Reshaping a nanobody against a cupin domain

This site on a cupin domain-containing protein from Alphaproteobacteria poses a mixed chemical problem. Its loops and strands set nonpolar patches beside charged side chains and exposed backbone. A binder has to cover the greasy parts while finding partners for the polar groups it takes out of water.

The target sequence: MMIIRADEINDTGPKPQAFDIERATRDNKNYRTVAWSGRYLQVTLMSIPVGGDIGLEMHPETDQFLRLDAGHGRVQMGTAKHRLPFEQTVSNGWCVLVPAGTWHNITNIGTVPMHVYAI

The starting nanobody: QVQLQESGGGLVQAGGSLRLSCAASGNISSYIITGWYRQAPGKERELVAGIFSSGNTNYADSVKGRFTISRDNAKNTVYLQMNSLKPEDTAVYYCAVLPSASEGRERNKFYWGQGTQVTVSS

The two are predicted to dock like this:
């Protein structure tokens, strides 16, 4: 069983930075790791255990980009916290685009950890 | 700012049971993760059990079948029912939460209680 660590702050922002995000995302062992924060965006790496999720959230002023680099997920989105009519299964290589003000979650429906990064 | 208060720890004989409680100051139903961690002297803090926003749970292999995490949203309280306790379960147990990012300045910050001691005697 993989030990899920709570968080890690390894934020190198806002300094100029380049890294292999696919490898970093797949190698990340924390539920959330802040990889880089700038004025206008933050890069977060996530490792979601089987049956877990990234968290039901809404960001009123920002769009969000998420990408799976491992595992299988179920995406749910909607304009109200308790009504999420958008539903899509996703896997390695898929992206998820979340408009500002949209409630969203991704649940790990696979049999291995789901590795995701978000911007 | 989330405040957490653990209770229910103590001394118990091997094979016994304890129920830990953690009262939260915020709306526990909105938390992304709510869970219990433990730390024995000289060891790293480890996840024991967690509840995700989906309602699903995750347990450390060493406690599966013996420990059950649950929550009472009306009381803003999370519980850890610990059965069939073993001396190796002796540790300080910490309640931890990750609130919704839409609420806080530090969207990826976990909040921790001060811990409650569990001691299992042989």
């Amino acid at each position: 069983m993989m030990i899920i660590r709570a968080d890690e702050i390894n934020d190198t922002g806002p300094k100029p930075q380049a890294f292999d995000i696919e490898r970093a995302t797949r190698d990340n062992k924390n539920y959330r790791t802040v990889a880089w924060s700038g004025r206008y965006l933050q890069v977060t790496l996530m490792s979601i255990p089987v049956g877990g999720d990234i968290g039901l959230e809404m960001h009123p002023e920002t769009d969000q980009f998420l990408r799976l680099d491992a595992g299988h997920g179920r995406v749910q989105m909607g304009t109200a916290k308790h009504r999420l009519p958008f539903e899509q299964t996703v896997s390695n290589g898929w992206c998820v685009l979340v408009p500002a003000g949209t409630w969203h979650n991704i649940t790990n429906i696979g049999t291995v950890p789901m590795h995701v990064y978000a911007i | 700012q989330v405040q957490l208060q653990e209770s229910g720890g103590g001394l118990v004989q091997a094979g016994g049971s304890l129920r830990l409680s953690c009262a939260a100051s915020g709306n526990i139903s909105s938390y992304i993760i709510t869970g219990w961690y433990r730390q024995a002297p000289g060891k790293e803090r480890e996840l024991v059990a967690g509840i995700f926003s989906s309602g699903n749970t995750n347990y450390a292999d060493s406690v599966k079948g013996r420990f059950t995490i649950s929550r009472d949203n009306a009381k803003n309280t999370v519980y850890l029912q610990m059965n069939s306790l073993k001396p190796e379960d002796t540790a300080v147990y910490y309640c931890a939460v990750l609130p919704s990012a839409s609420e806080g300045r530090e969207r990826n910050k976990f909040y921790w209680g001060q811990g409650t001691q569990v001691t299992v005697s042989s």

All structures and changes in binding here come from computation, not measurement. Residues are numbered sequentially along each chain, not by an antibody scheme. Every swap is in the binder, whose recognition loops are CDR1, CDR2 and CDR3, and each trial is made on the running best and compared with it.

Problem: Is there any binding benefit from F52I with Y59M?

Solution: None. The pair is a large predicted liability. In CDR2, F52 lies against target Y31, P49 and G52, while Y59 only grazes target M1. Branched isoleucine probably covers that surface less well than a flat ring, but the variant cannot be placed reliably, so its contacts are unknown. The start remains the running best.

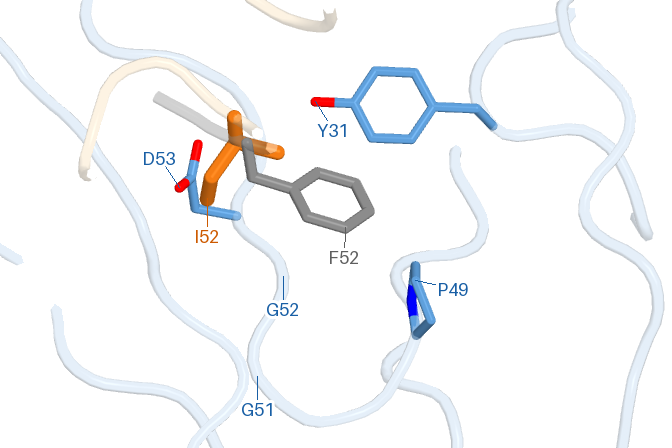
F52I is shown by target Y31, P49 and G52, with the old side chain gray, the new one orange and target residues blue. Dashes in these pictures mark polar contacts in a single prediction; the description keeps to bonds found in a majority of the models.

Problem: Do I33D, S53A, S54G and Y59F weaken the interaction with the target?

Solution: Yes, the modelled interaction weakens greatly, and the swaps are dropped. Binder I33 rests on target Y31. Binder S53 and S54 hydrogen-bond to target D53, and S53 also to the backbone of target L56. No dependable structure emerges, but removing both hydroxyls and putting a charge on a nonpolar contact could each hurt.

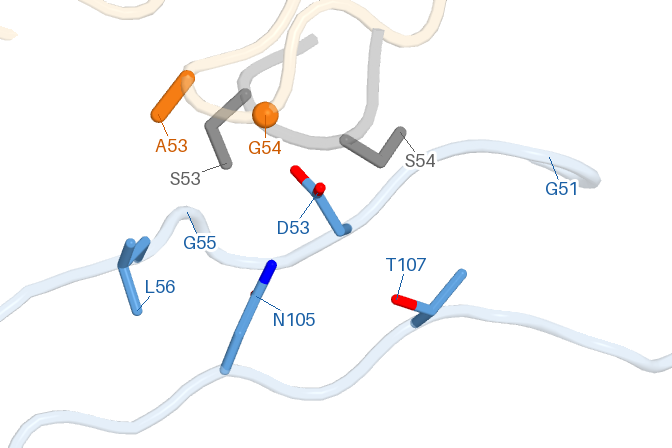
S53A and S54G appear near target D53 and L56.

Problem: Is I32S with I33V a neutral change as far as binding goes?

Solution: No, it is predicted to be detrimental and is not kept. Both CDR1 isoleucines touch target Y31, and I32 also reaches target G55 and E57. Smaller side chains may leave this patch poorly covered, though the new arrangement is uncertain.

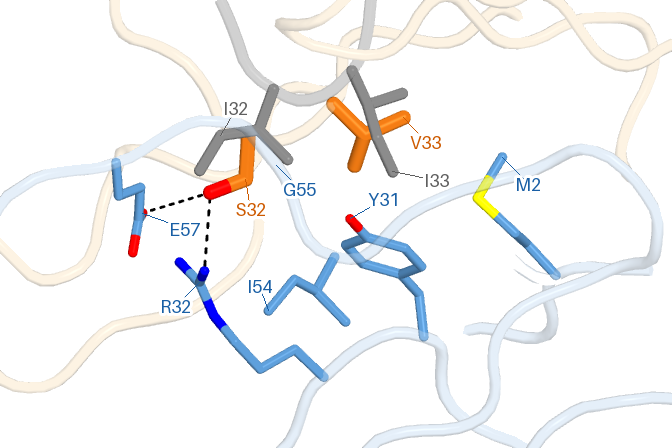
I32S and I33V appear with target Y31, G55 and E57.

Problem: Does binding gain anything from I32V and R107Y?

Solution: No, they are a computed liability, so the start stands. Valine trims a carbon from the side chain covering target Y31, G55 and E57. In CDR3, R107 only skims target R32, Q42 and H59. The trimming is a plausible cause, but neither swap is tested alone and the new contacts are unresolved.

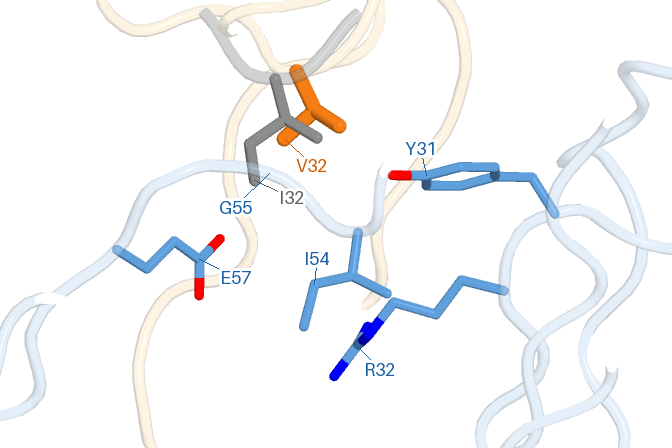
I32V is drawn beside target Y31, G55 and E57.

Problem: Do F52K and K109S weaken the interaction?

Solution: Yes, predicted binding falls sharply, and both are discarded. Binder K109 hardly reaches target D7, so suspicion rests on position 52. The variant has no trustworthy placement, but a flexible, charged lysine seems a poor substitute for a ring against target Y31 and P49.

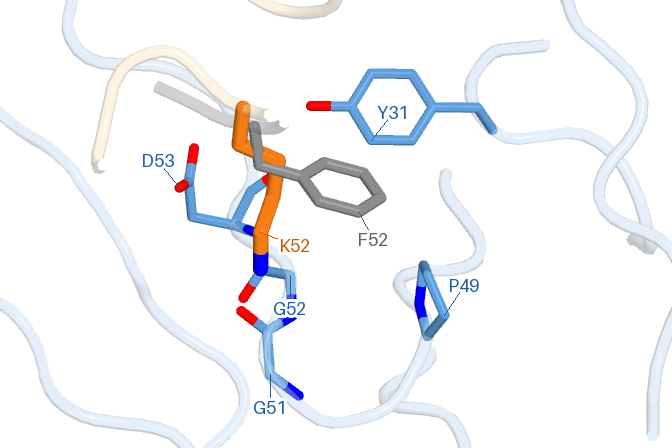
F52K is overlaid near target Y31, P49 and G52.

Problem: Are S54A, N56K, S102N and F110D neutral for binding?

Solution: No, they are strongly detrimental in the prediction and are left behind. Binder S54 bonds to target D53, and binder N56 to the backbone of target G51. Binder F110 covers target A6 and D7, whereas binder S102 just brushes target M58. The new contacts are unclear, but losing a hydroxyl and placing an aspartate beside the acidic D7 are both plausible costs.

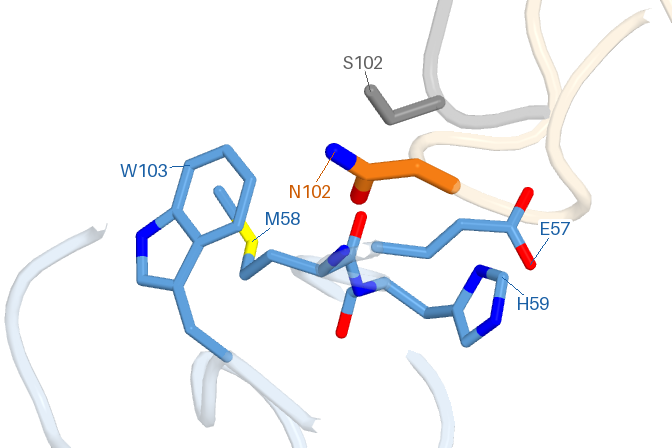
S102N is overlaid near target E57, M58 and H59.

Problem: Is there any benefit from Y59R, A101P, K109R and F110L?

Solution: None. Expected binding is far worse, and the start stays. The first three positions make only glancing contact, while F110 sits against target A6 and D7. Losing its ring may matter, as may proline's restriction of CDR3, but there is no reliable structure to decide.

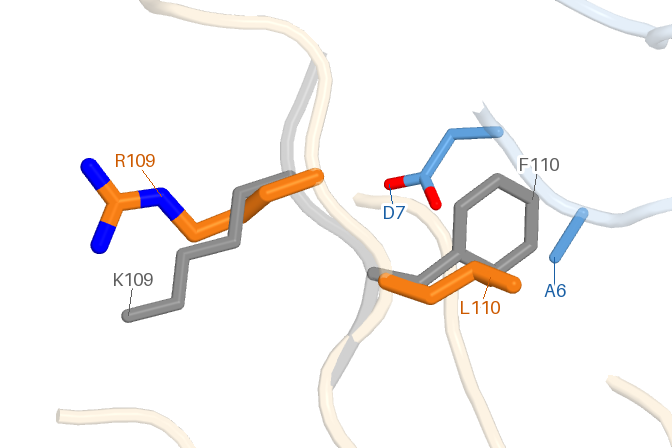
F110L and K109R are overlaid by target A6 and D7.

Problem: Do S54V, Y59R, S100R and K109E loosen the binder's hold?

Solution: Yes, the modelled hold is far weaker, with no settled placement, and none is kept. Of these binder residues, only S54 has a firm contact, hydrogen-bonding to target D53 through both backbone and side chain. Valine has no hydroxyl to offer that carboxylate, which may explain part of the loss.

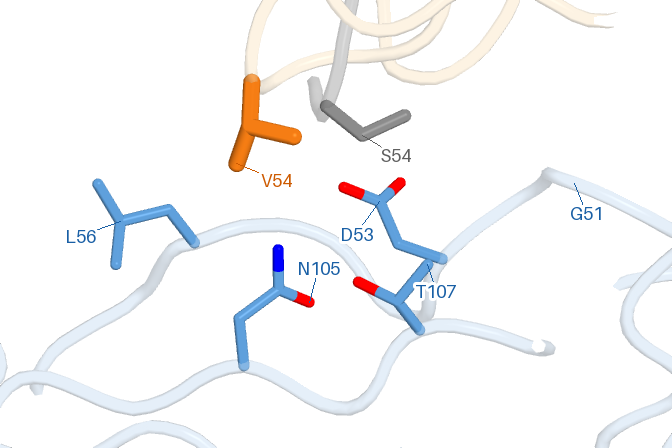
S54V appears with target D53, N105 and T107.

Problem: Is the combination of F52L, A101N, S102G and F110Y neutral?

Solution: No, it is predicted to be very harmful and is rejected. Binder A101 and S102 are marginal contacts. Leucine removes the ring facing target Y31, and tyrosine adds a hydroxyl to the ring by target A6 and D7. Either could spoil a close fit, though the resulting geometry is unknown.

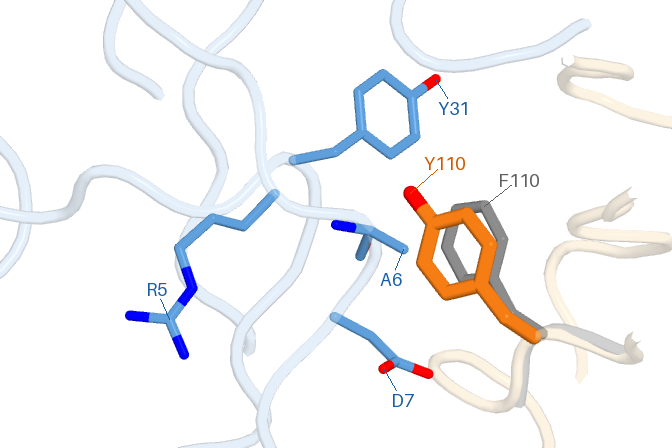
F110Y is overlaid near target R5, A6 and D7.

Problem: Is there any binding benefit from N58V and L98F?

Solution: Yes, a predicted benefit, and this becomes the running best. Binder N58 only skirts target M1, P49 and V50, whereas V58 settles against target P49 and G51, plausibly because valine suits proline's nonpolar ring. Binder F98 touches target Y31 and R32, as leucine does. Elsewhere, binder S100 gains a hydrogen bond to target E57, and binder N108 loses target V34 and Q42. Neither swap can take sole credit.

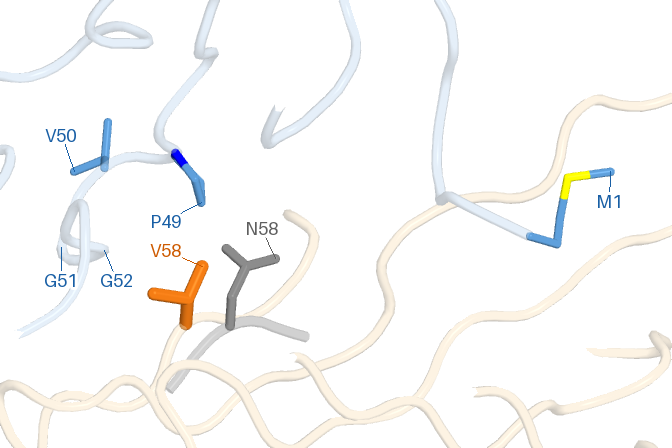
N58V is drawn with target P49, V50 and G51.

Problem: Do Y31F, S53N, S100P and A101M weaken the interaction?

Solution: No, the computed interaction tightens, and all four carry forward. M101 keeps alanine's backbone bond to target E57 and adds contact with target R32 and M46, so its longer nonpolar chain may help. P100 gives up serine's bond to target E57. N53 loses the bonds to target D53, but keeps the one to target L56's backbone and now leans on that residue. Binder position 31 has no steady contact either way.

The binder also shifts. Its N56 trades target G51 for D53, its S54 loses the backbone bond to D53, and its F52 leaves target P49. The gain belongs to the whole set.

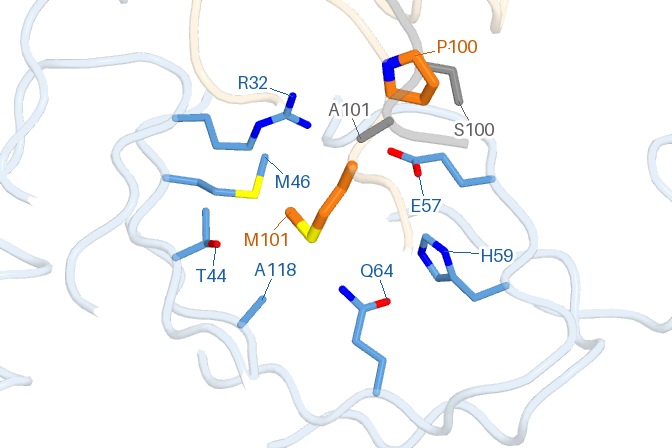
A101M and S100P are overlaid near target R32, M46 and E57.

Problem: Is F98G with R107Y neutral as far as binding goes?

Solution: No, it is predicted to be beneficial and becomes the running best. Y107 exchanges a backbone bond to target R32 for nonpolar contact with target I9. G98 lets go of target Y31 and R32, but binder P99 now meets that tyrosine and binder E106 forms a salt bridge with that arginine. Binder M101 loses target R32 and E57, and binder I32 also loses E57. Glycine may let CDR3 resettle. R107Y also appears in the earlier loss with I32V, so it does not guarantee a gain.

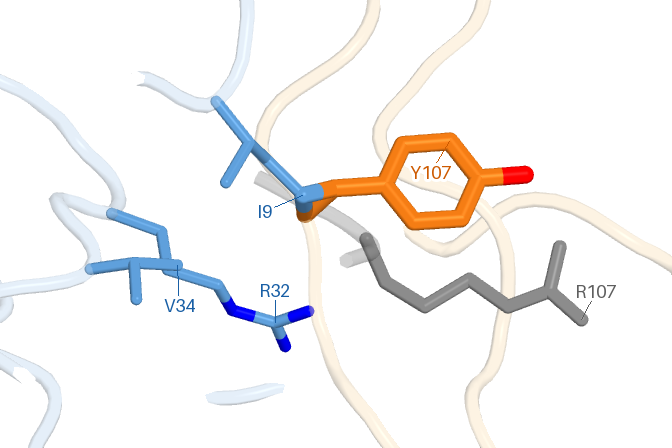
R107Y appears beside target I9, R32 and V34.

Problem: Does binding benefit from N53I and F110H?

Solution: No, they are a large modelled liability and are dropped. Isoleucine has no side-chain group to bond with target L56's backbone. Binder F110 by now rests on target I4, which may suit the more polar histidine poorly. Both are inferences, since the variant's position is uncertain.

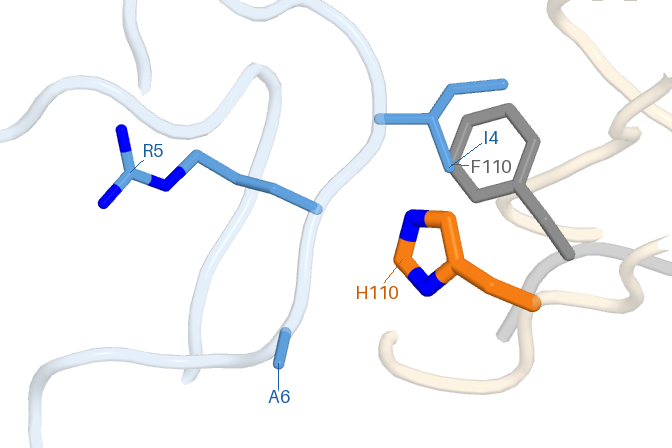
F110H is drawn with target I4, R5 and A6.

Problem: Do N56E and N108T weaken the interaction?

Solution: Yes, severely in the prediction, so the running best holds. Binder N56 bonds to target D53 and T107, and glutamate would probably repel that aspartate. Binder N108 lies against target R32 and bonds to its backbone, which shorter threonine may not reach. No credible structure is available to check either idea.

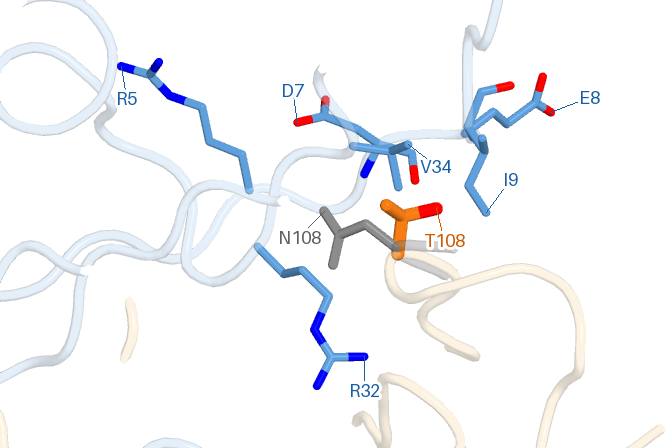
N108T is overlaid near target I9, R32 and V34.

Problem: Are I32V, R105L, E106T and N108R neutral together?

Solution: No, they are computed to be highly detrimental and are not kept. Binder R105 forms a salt bridge with target D11 and bonds to target S37, while binder E106 pairs with target R32. The swaps remove both charges, put an arginine near that same R32 and shorten binder I32. The new contacts are undetermined, but disrupted charge pairing is a likely contributor.

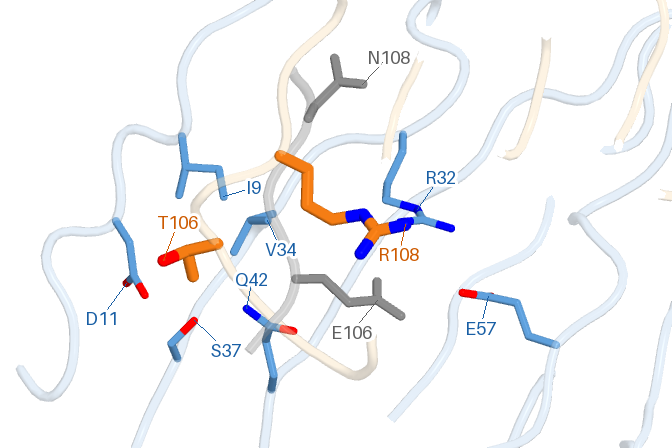
N108R and E106T are overlaid near target D11, R32 and Q42.

The overall best carries Y31F, S53N, N58V, L98G, S100P, A101M and R107Y. Its predicted binding is far better than the start's, with moderate confidence in the modelled interface.

Its sequence: QVQLQESGGGLVQAGGSLRLSCAASGNISSFIITGWYRQAPGKERELVAGIFNSGNTVYADSVKGRFTISRDNAKNTVYLQMNSLKPEDTAVYYCAVGPPMSEGREYNKFYWGQGTQVTVSS

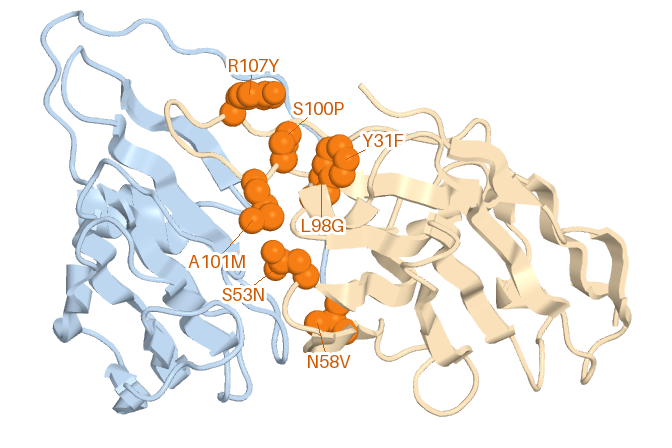
The final complex shows the target in pale blue, the binder in pale orange and side chains that differ from the start as orange spheres.

The predictions favor nonpolar cover for target Y31 from binder I32, I33, F52 and P99. Around target D53 and L56, they favor small, neutral hydrogen-bonders at binder 53, 54 and 56, with valine at 58 beside target G51. In CDR3, they favor Y107 and F110 against target I9 and I4, the charges of R105 and E106 opposite target D11 and R32, and N108's amide at the backbone of target R32. Binder 98 does not need bulk.

Because every trial combines swaps, these preferences are inferred. The predictions argue against shrinking binder 32 or 33, replacing the phenylalanines at 52 or 110, stripping CDR2 of its hydrogen-bonding groups, or bringing like charges up to target D53 or R32.